Changing a minibinder against a carboxymuconolactone decarboxylase family protein

The starting design was a helical minibinder of 89 residues, set against a carboxymuconolactone decarboxylase family protein from Rhodobacterales.

Target sequence: MSPAYADNLGRGRDVSERVMPGLEAALAARYDAWLPGFSEWQIGTVYGGVYGRDGADLKTRQIATVAALAVLGDAVRPQMKIHVKAALDLGISPREICEIVMQMALYGGFPAAINALNATLEVFEAEGLEP

Starting design: SLNPARAYGYLLLMASDDRDLARLVRRLGAYTRRAIRAARAAGDDDRARRLKDSSREGLRALYARIEDDDDYPAAKRQIQRALRELDRE

The binder's first helix lay across the target's M20–G22 loop and reached K81, I82 and K85. Its second helix covered target A25 to R30, and its third offered R65 to target E127. All structures and binding effects described here were computed, not measured. Changed positions always belong to the binder.

1. The first mutant changed L to Q at position 28, which had rested on target A25, and R to Y at position 65, which had formed a salt bridge with target E127. Predicted affinity fell sharply. No reliable bound arrangement emerged, perhaps because a nonpolar contact and a charge pair were disturbed together.

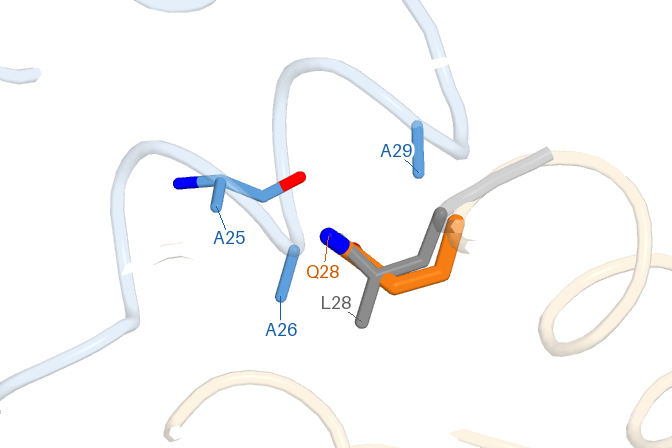
L to Q at position 28 near target A25, A26 and A29, with the old side chain gray, the new one orange and target residues blue. Here and below, any dashes link polar atoms that lie close in one sampled model; the discussion ignores those that don't recur across predictions.

2. Next came S to A at position 1, R to K at position 6 and D to N at position 20. S1 had touched target R13, R6 had met target P21 and D89, and D20 had paired with target R30. The mutant scored below the start. The salt bridges to D89 and R30 both vanished, a likely cause.

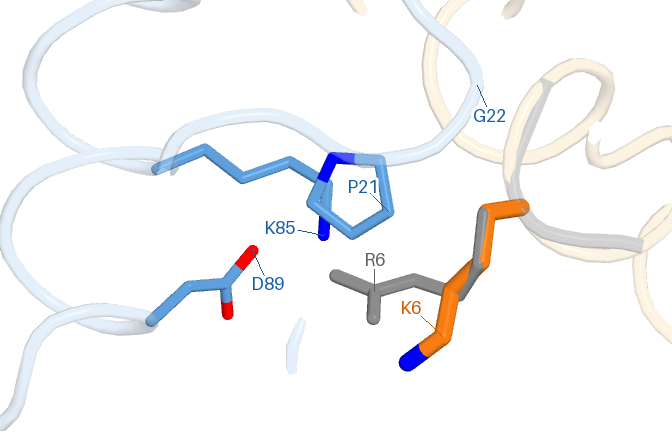
R to K at position 6, with target P21, K85 and D89.

3. R to W at position 6 and R to N at position 65 replaced the partners of target D89 and E127. This was expected to be a much weaker binder. It could not be placed with confidence, possibly for want of those charges.

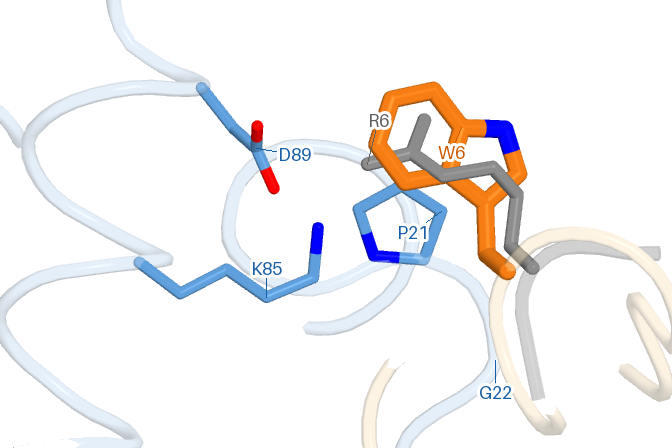
R to W at position 6, with target P21, K85 and D89.

4. This mutant combined A to Q at position 7, which had sat against target G22, with R to E at position 65, the partner of target E127. The pair was expected to reduce affinity greatly, and the model found no dependable fit. Glutamate might repel E127, while glutamine might suit the loop poorly.

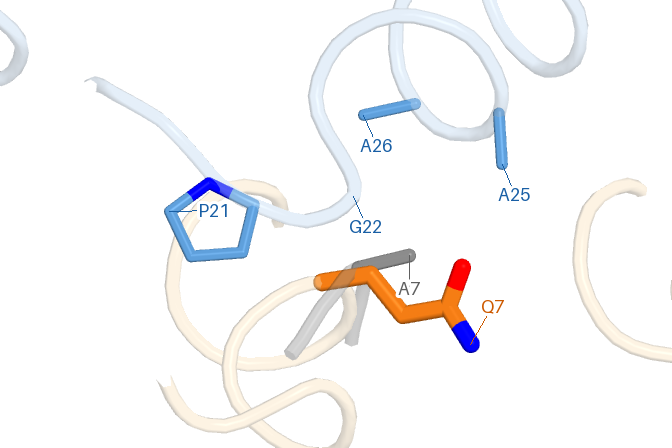
A to Q at position 7, with target P21, G22 and A26.

5. The changes were L to Y at position 13, R to K at position 65 and Q to R at position 80. L13 had lain against target K81 and K85, R65 had paired with target E127, and Q80 had no lasting contact. Predicted affinity rose, making this the running best. Y13 additionally reached target V123 and A126 and hydrogen-bonded to E127, while K65 kept the salt bridge. Tyrosine's long ring and hydroxyl probably helped, though the change was not tested alone.

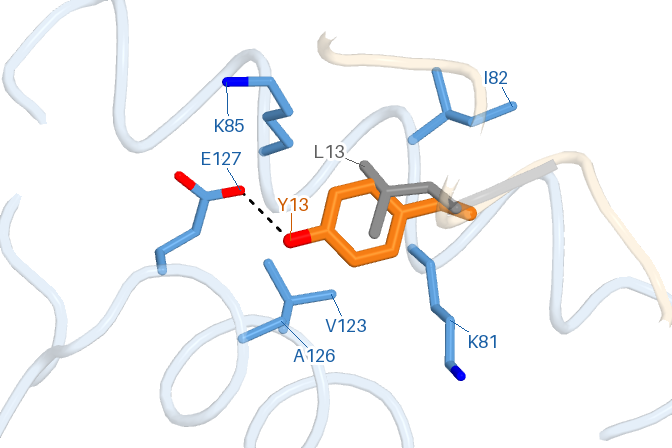
L to Y at position 13, with target K85, V123, A126 and E127.

6. Y to H at position 13 and K to L at position 65 altered both polar partners of target E127. The mutant scored far below the running best. H13 kept the hydrogen bond but lost target K81 and A126, and L65 could form no salt bridge. Either loss may have mattered.

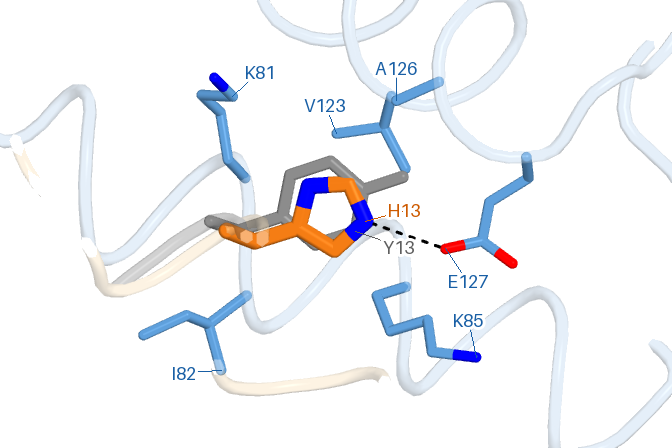
Y to H at position 13, with target K81, A126 and E127.

7. Y to L at position 13, which had spanned target K81 to E127, accompanied L to A at position 28, which had covered target A25 and A29. A weaker binder was predicted. L13 no longer reached target V123, A126 or E127, and A28 only grazed target A29, suggesting that both were too short.

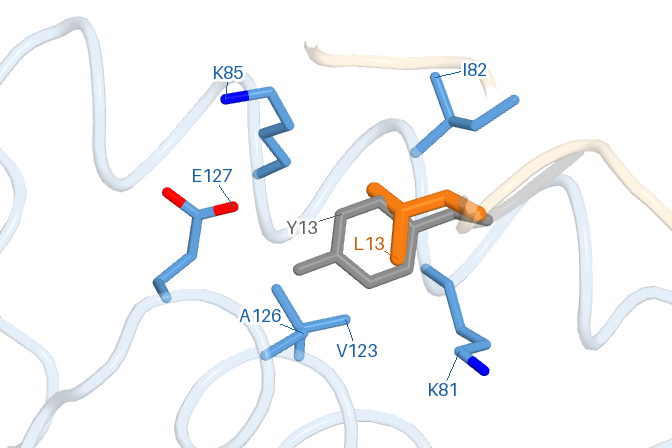
Y to L at position 13, with target K81, I82, K85 and V123.

8. This mutant changed L to A at position 2, which had touched target E17, and T to L at position 32, which had no regular target contact. The pair was expected to enhance affinity and was carried forward. Neither new residue held a contact with the target, so the contacts did not explain the gain.

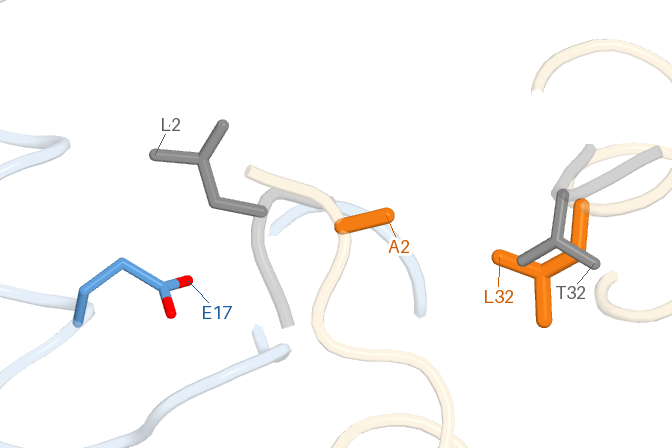
L to A at position 2 and T to L at position 32, with target E17.

9. Here the changes were A to L at position 7, Y to M at position 10 and A to V at position 15. A7 had met target G22, Y10 had covered the target loop and hydrogen-bonded to the M20 and P21 backbone, and A15 had no stable contact. Predicted affinity dropped steeply. L7 stayed on G22 and V15 brushed target R30, but M10 lacked the hydrogen bonds and missed target G22 and L23. Poorer coverage there may have contributed.

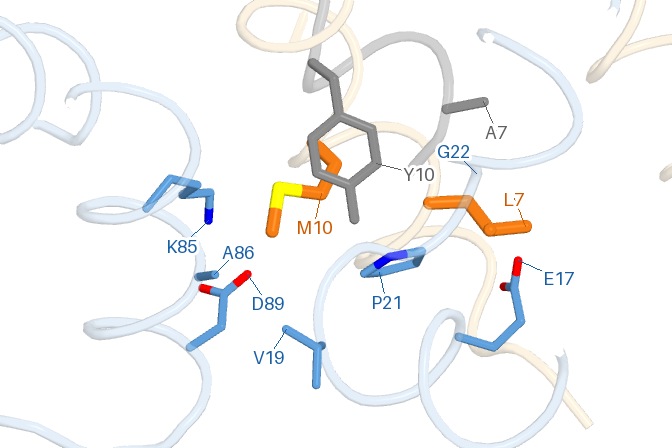
Y to M at position 10 and A to L at position 7, with target P21, G22 and K85.

10. G to Q at position 9 came with Y to H at position 13 and L to Y at position 32. G9 had skimmed target K85, Y13 had spanned target K81 to E127, and L32 had no consistent partner. This was expected to be a far weaker binder. Q9 hydrogen-bonded to K85 and Y32 reached target A25, but H13 lost target A126, and binder Y10 lost its hydrogen bonds to the loop. The additions apparently could not compensate.

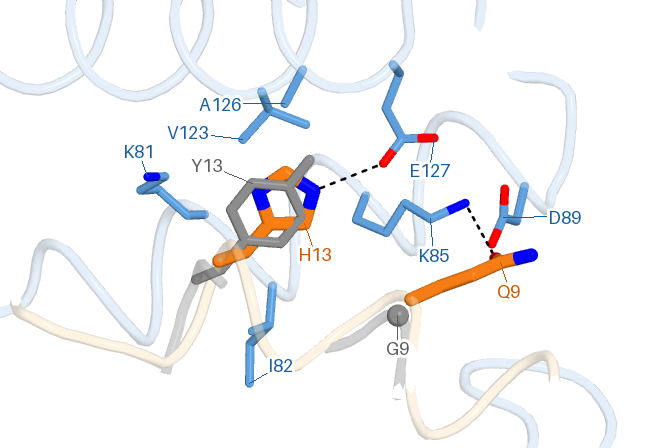
Y to H at position 13 and G to Q at position 9, with target K85, A126 and E127.

11. S to A at position 1, which had grazed target E17, was paired with Y to A at position 13, which had linked target K81 and K85 with V123–E127. The mutant scored below the running best. A1 had no lasting contact and A13 merely brushed target P78, so the missing ring was the likelier cause.

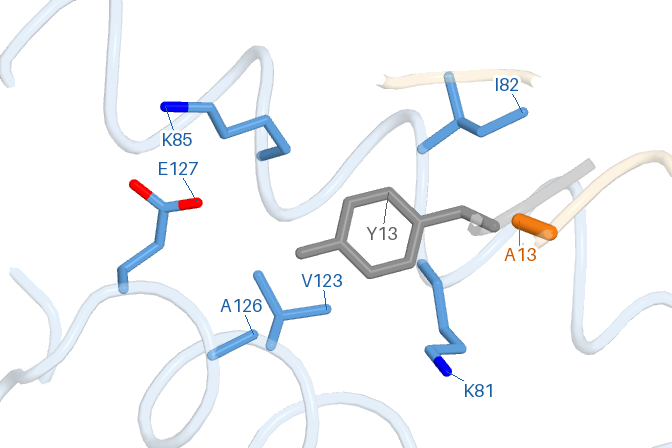
Y to A at position 13, with target K81, K85, V123 and E127.

12. The next changes were A to I at position 2, Y to P at position 13 and K to R at position 65. A2 had no regular partner, while Y13 and K65 had both engaged target A126 and E127. Predicted affinity fell. P13 touched only target I82, and I2 and R65 held no contact. Losing the links to E127 probably hurt, and proline may also have strained the helix.

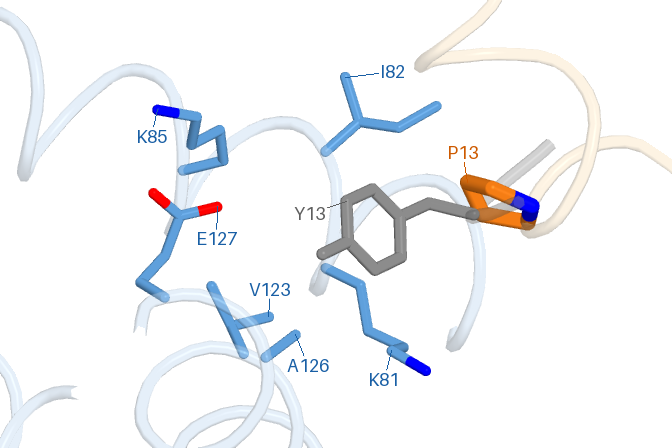
Y to P at position 13, with target I82, A126 and E127.

13. A to K at position 2, A to I at position 7 and R to G at position 27 were combined. A2 had been free of steady contacts, A7 had met target G22, and R27 had lain on target A29. Predicted affinity was essentially unchanged, and the running best stayed. I7 spread over target P21–L23 and A26, but G27 scarcely reached A29, and binder Y10 traded its loop hydrogen bonds for one to target V19. Gains and losses may have cancelled.

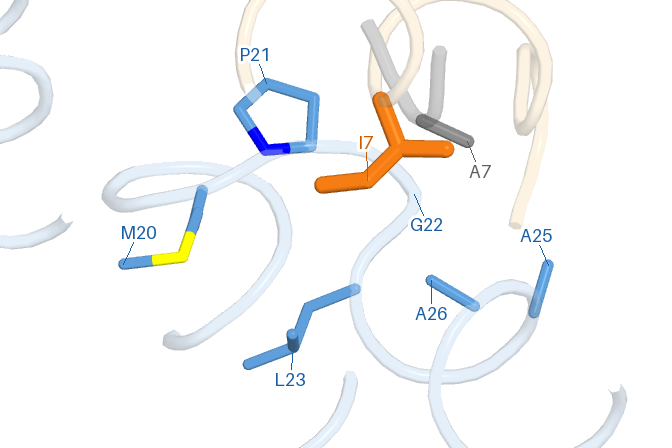
A to I at position 7, with target P21, G22, L23 and A26.

14. This mutant made N to K at position 3, Y to L at position 10 and L to W at position 24. N3 had touched target P21, Y10 had gripped target M20–L23, and L24 had rested on target R30. It scored above the running best and replaced it. L10 settled against target M20, L23 and I82, W24 covered target A26, R30 and Y31, and K3 made only glancing contacts. Better nonpolar packing plausibly outweighed the lost hydrogen bonds, though no single change could be credited.

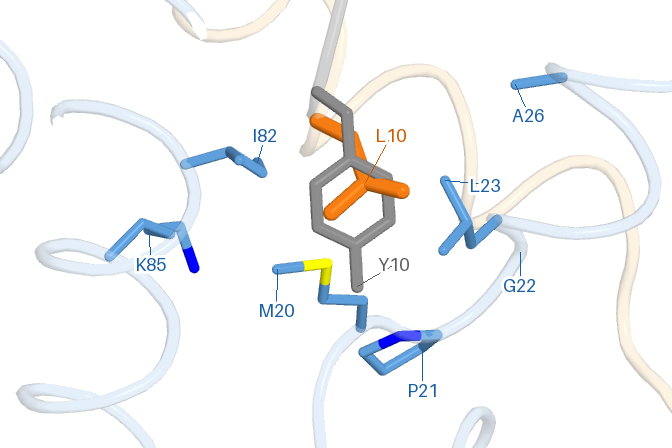
Y to L at position 10, with target M20, L23 and I82.

15. R to M at position 6, A to N at position 7 and Y to L at position 13 followed. R6 had touched target P21, A7 target G22 and A26, and Y13 the target surface from K81 to E127. Together they were expected to reduce affinity severely. No trustworthy complex was obtained, leaving each change's share unclear.

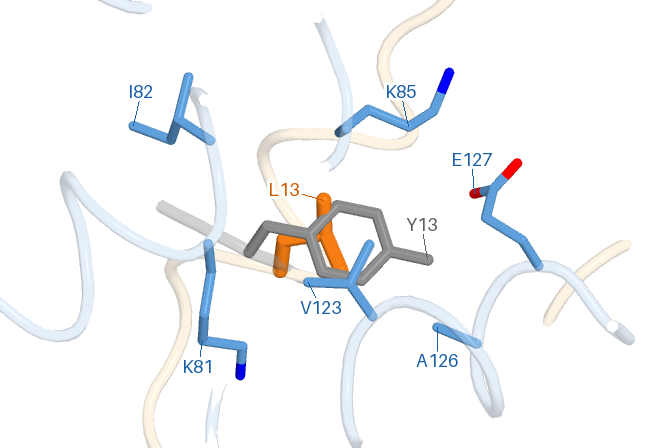
Y to L at position 13, with target K81, K85, V123 and E127.

16. The changes were A to E at position 2, P to A at position 4 and L to F at position 12. The old residues had only brushed the target: A2 at E17, P4 at G22 and A25, and L12 at K81 and A126. A weaker binder was expected. E2 held no contact, A4 grazed A25 and F12 leaned on A126, which gave no clear explanation.

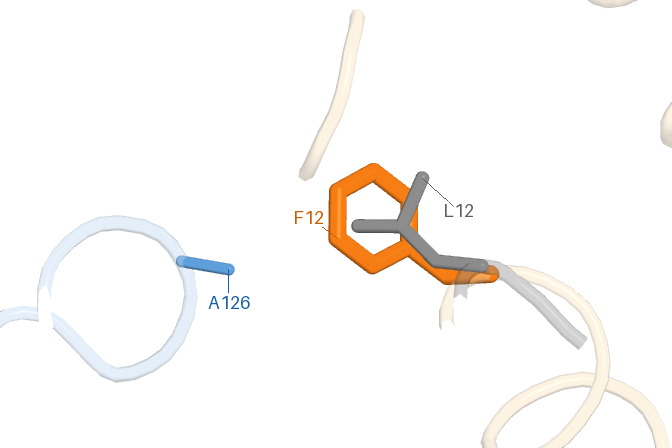
L to F at position 12, with target A126.

17. R to M at position 6, which had rested on target P21, came with L to T at position 11, which had skimmed target A26. Predicted affinity declined. M6 kept P21, but T11 held no contact and binder L10 lost target I82, hinting at loosened nonpolar packing.

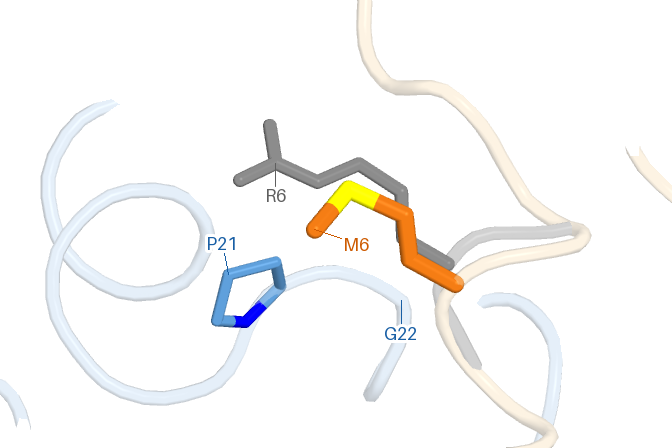
R to M at position 6, with target P21 and G22.

18. This mutant changed L to W at position 10, D to W at position 20 and W to Y at position 24. L10 had met target M20, L23 and I82, D20 had paired with target R30, and W24 had covered target A26, R30 and Y31. It scored far below the running best. W10 and Y24 gained hydrogen bonds to the target backbone, but W20 could not keep the salt bridge and Y24 missed Y31. Binder R6 and A7 left the loop, suggesting that the added bulk displaced the first helix.

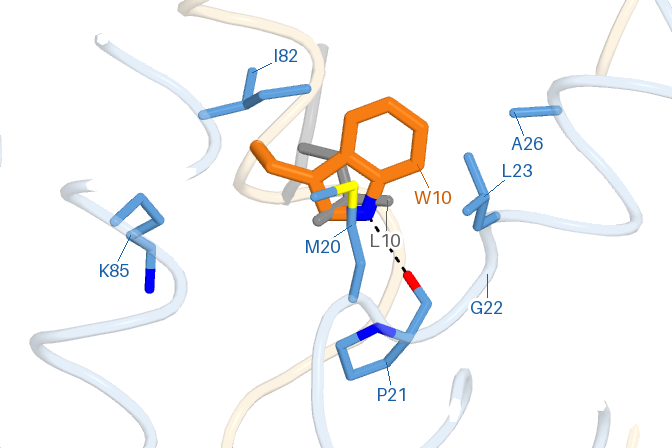
L to W at position 10, with target M20, P21, L23 and I82.

The best design overall was mutant 14, which included the changes from mutants 5 and 8. It was expected to be a far stronger binder than the start, and its interface was modelled with confidence.

Final design: SAKPARAYGLLLYMASDDRDLARWVRRLGAYLRRAIRAARAAGDDDRARRLKDSSREGLRALYAKIEDDDDYPAAKRQIRRALRELDRE

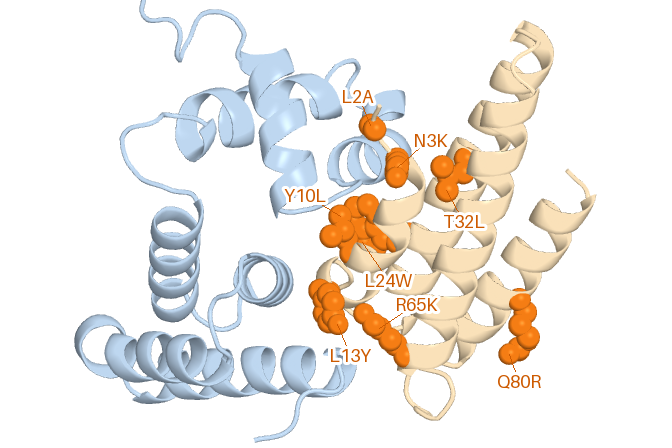
The final complex, with the target pale blue, the binder pale orange and side chains that differ from the start as orange spheres.

Because changes came in groups, the lessons for single positions were inferences. The predictions favored tyrosine at binder position 13, stretching from target K81 and K85 to V123 and A126 and hydrogen-bonding to E127. They favored leucine at position 10 against target M20, L23 and I82, with binder M14 alongside, and tryptophan at position 24 over target A26, R30 and Y31. Binder L28 and Y31 supplied nonpolar cover around target A25 and A29, while R6 and A7 rested on the target loop. The preferred charge pairs were binder D20 with target R30 and binder K65 with target E127.

The predictions argued against shorter side chains at position 13, loss of charge at 6, 20 or 65, polar amides at 7, methionine or tryptophan at 10, and small or polar residues at 28. Extra hydrogen bonds did not reliably raise predicted affinity when existing contacts were lost along the way.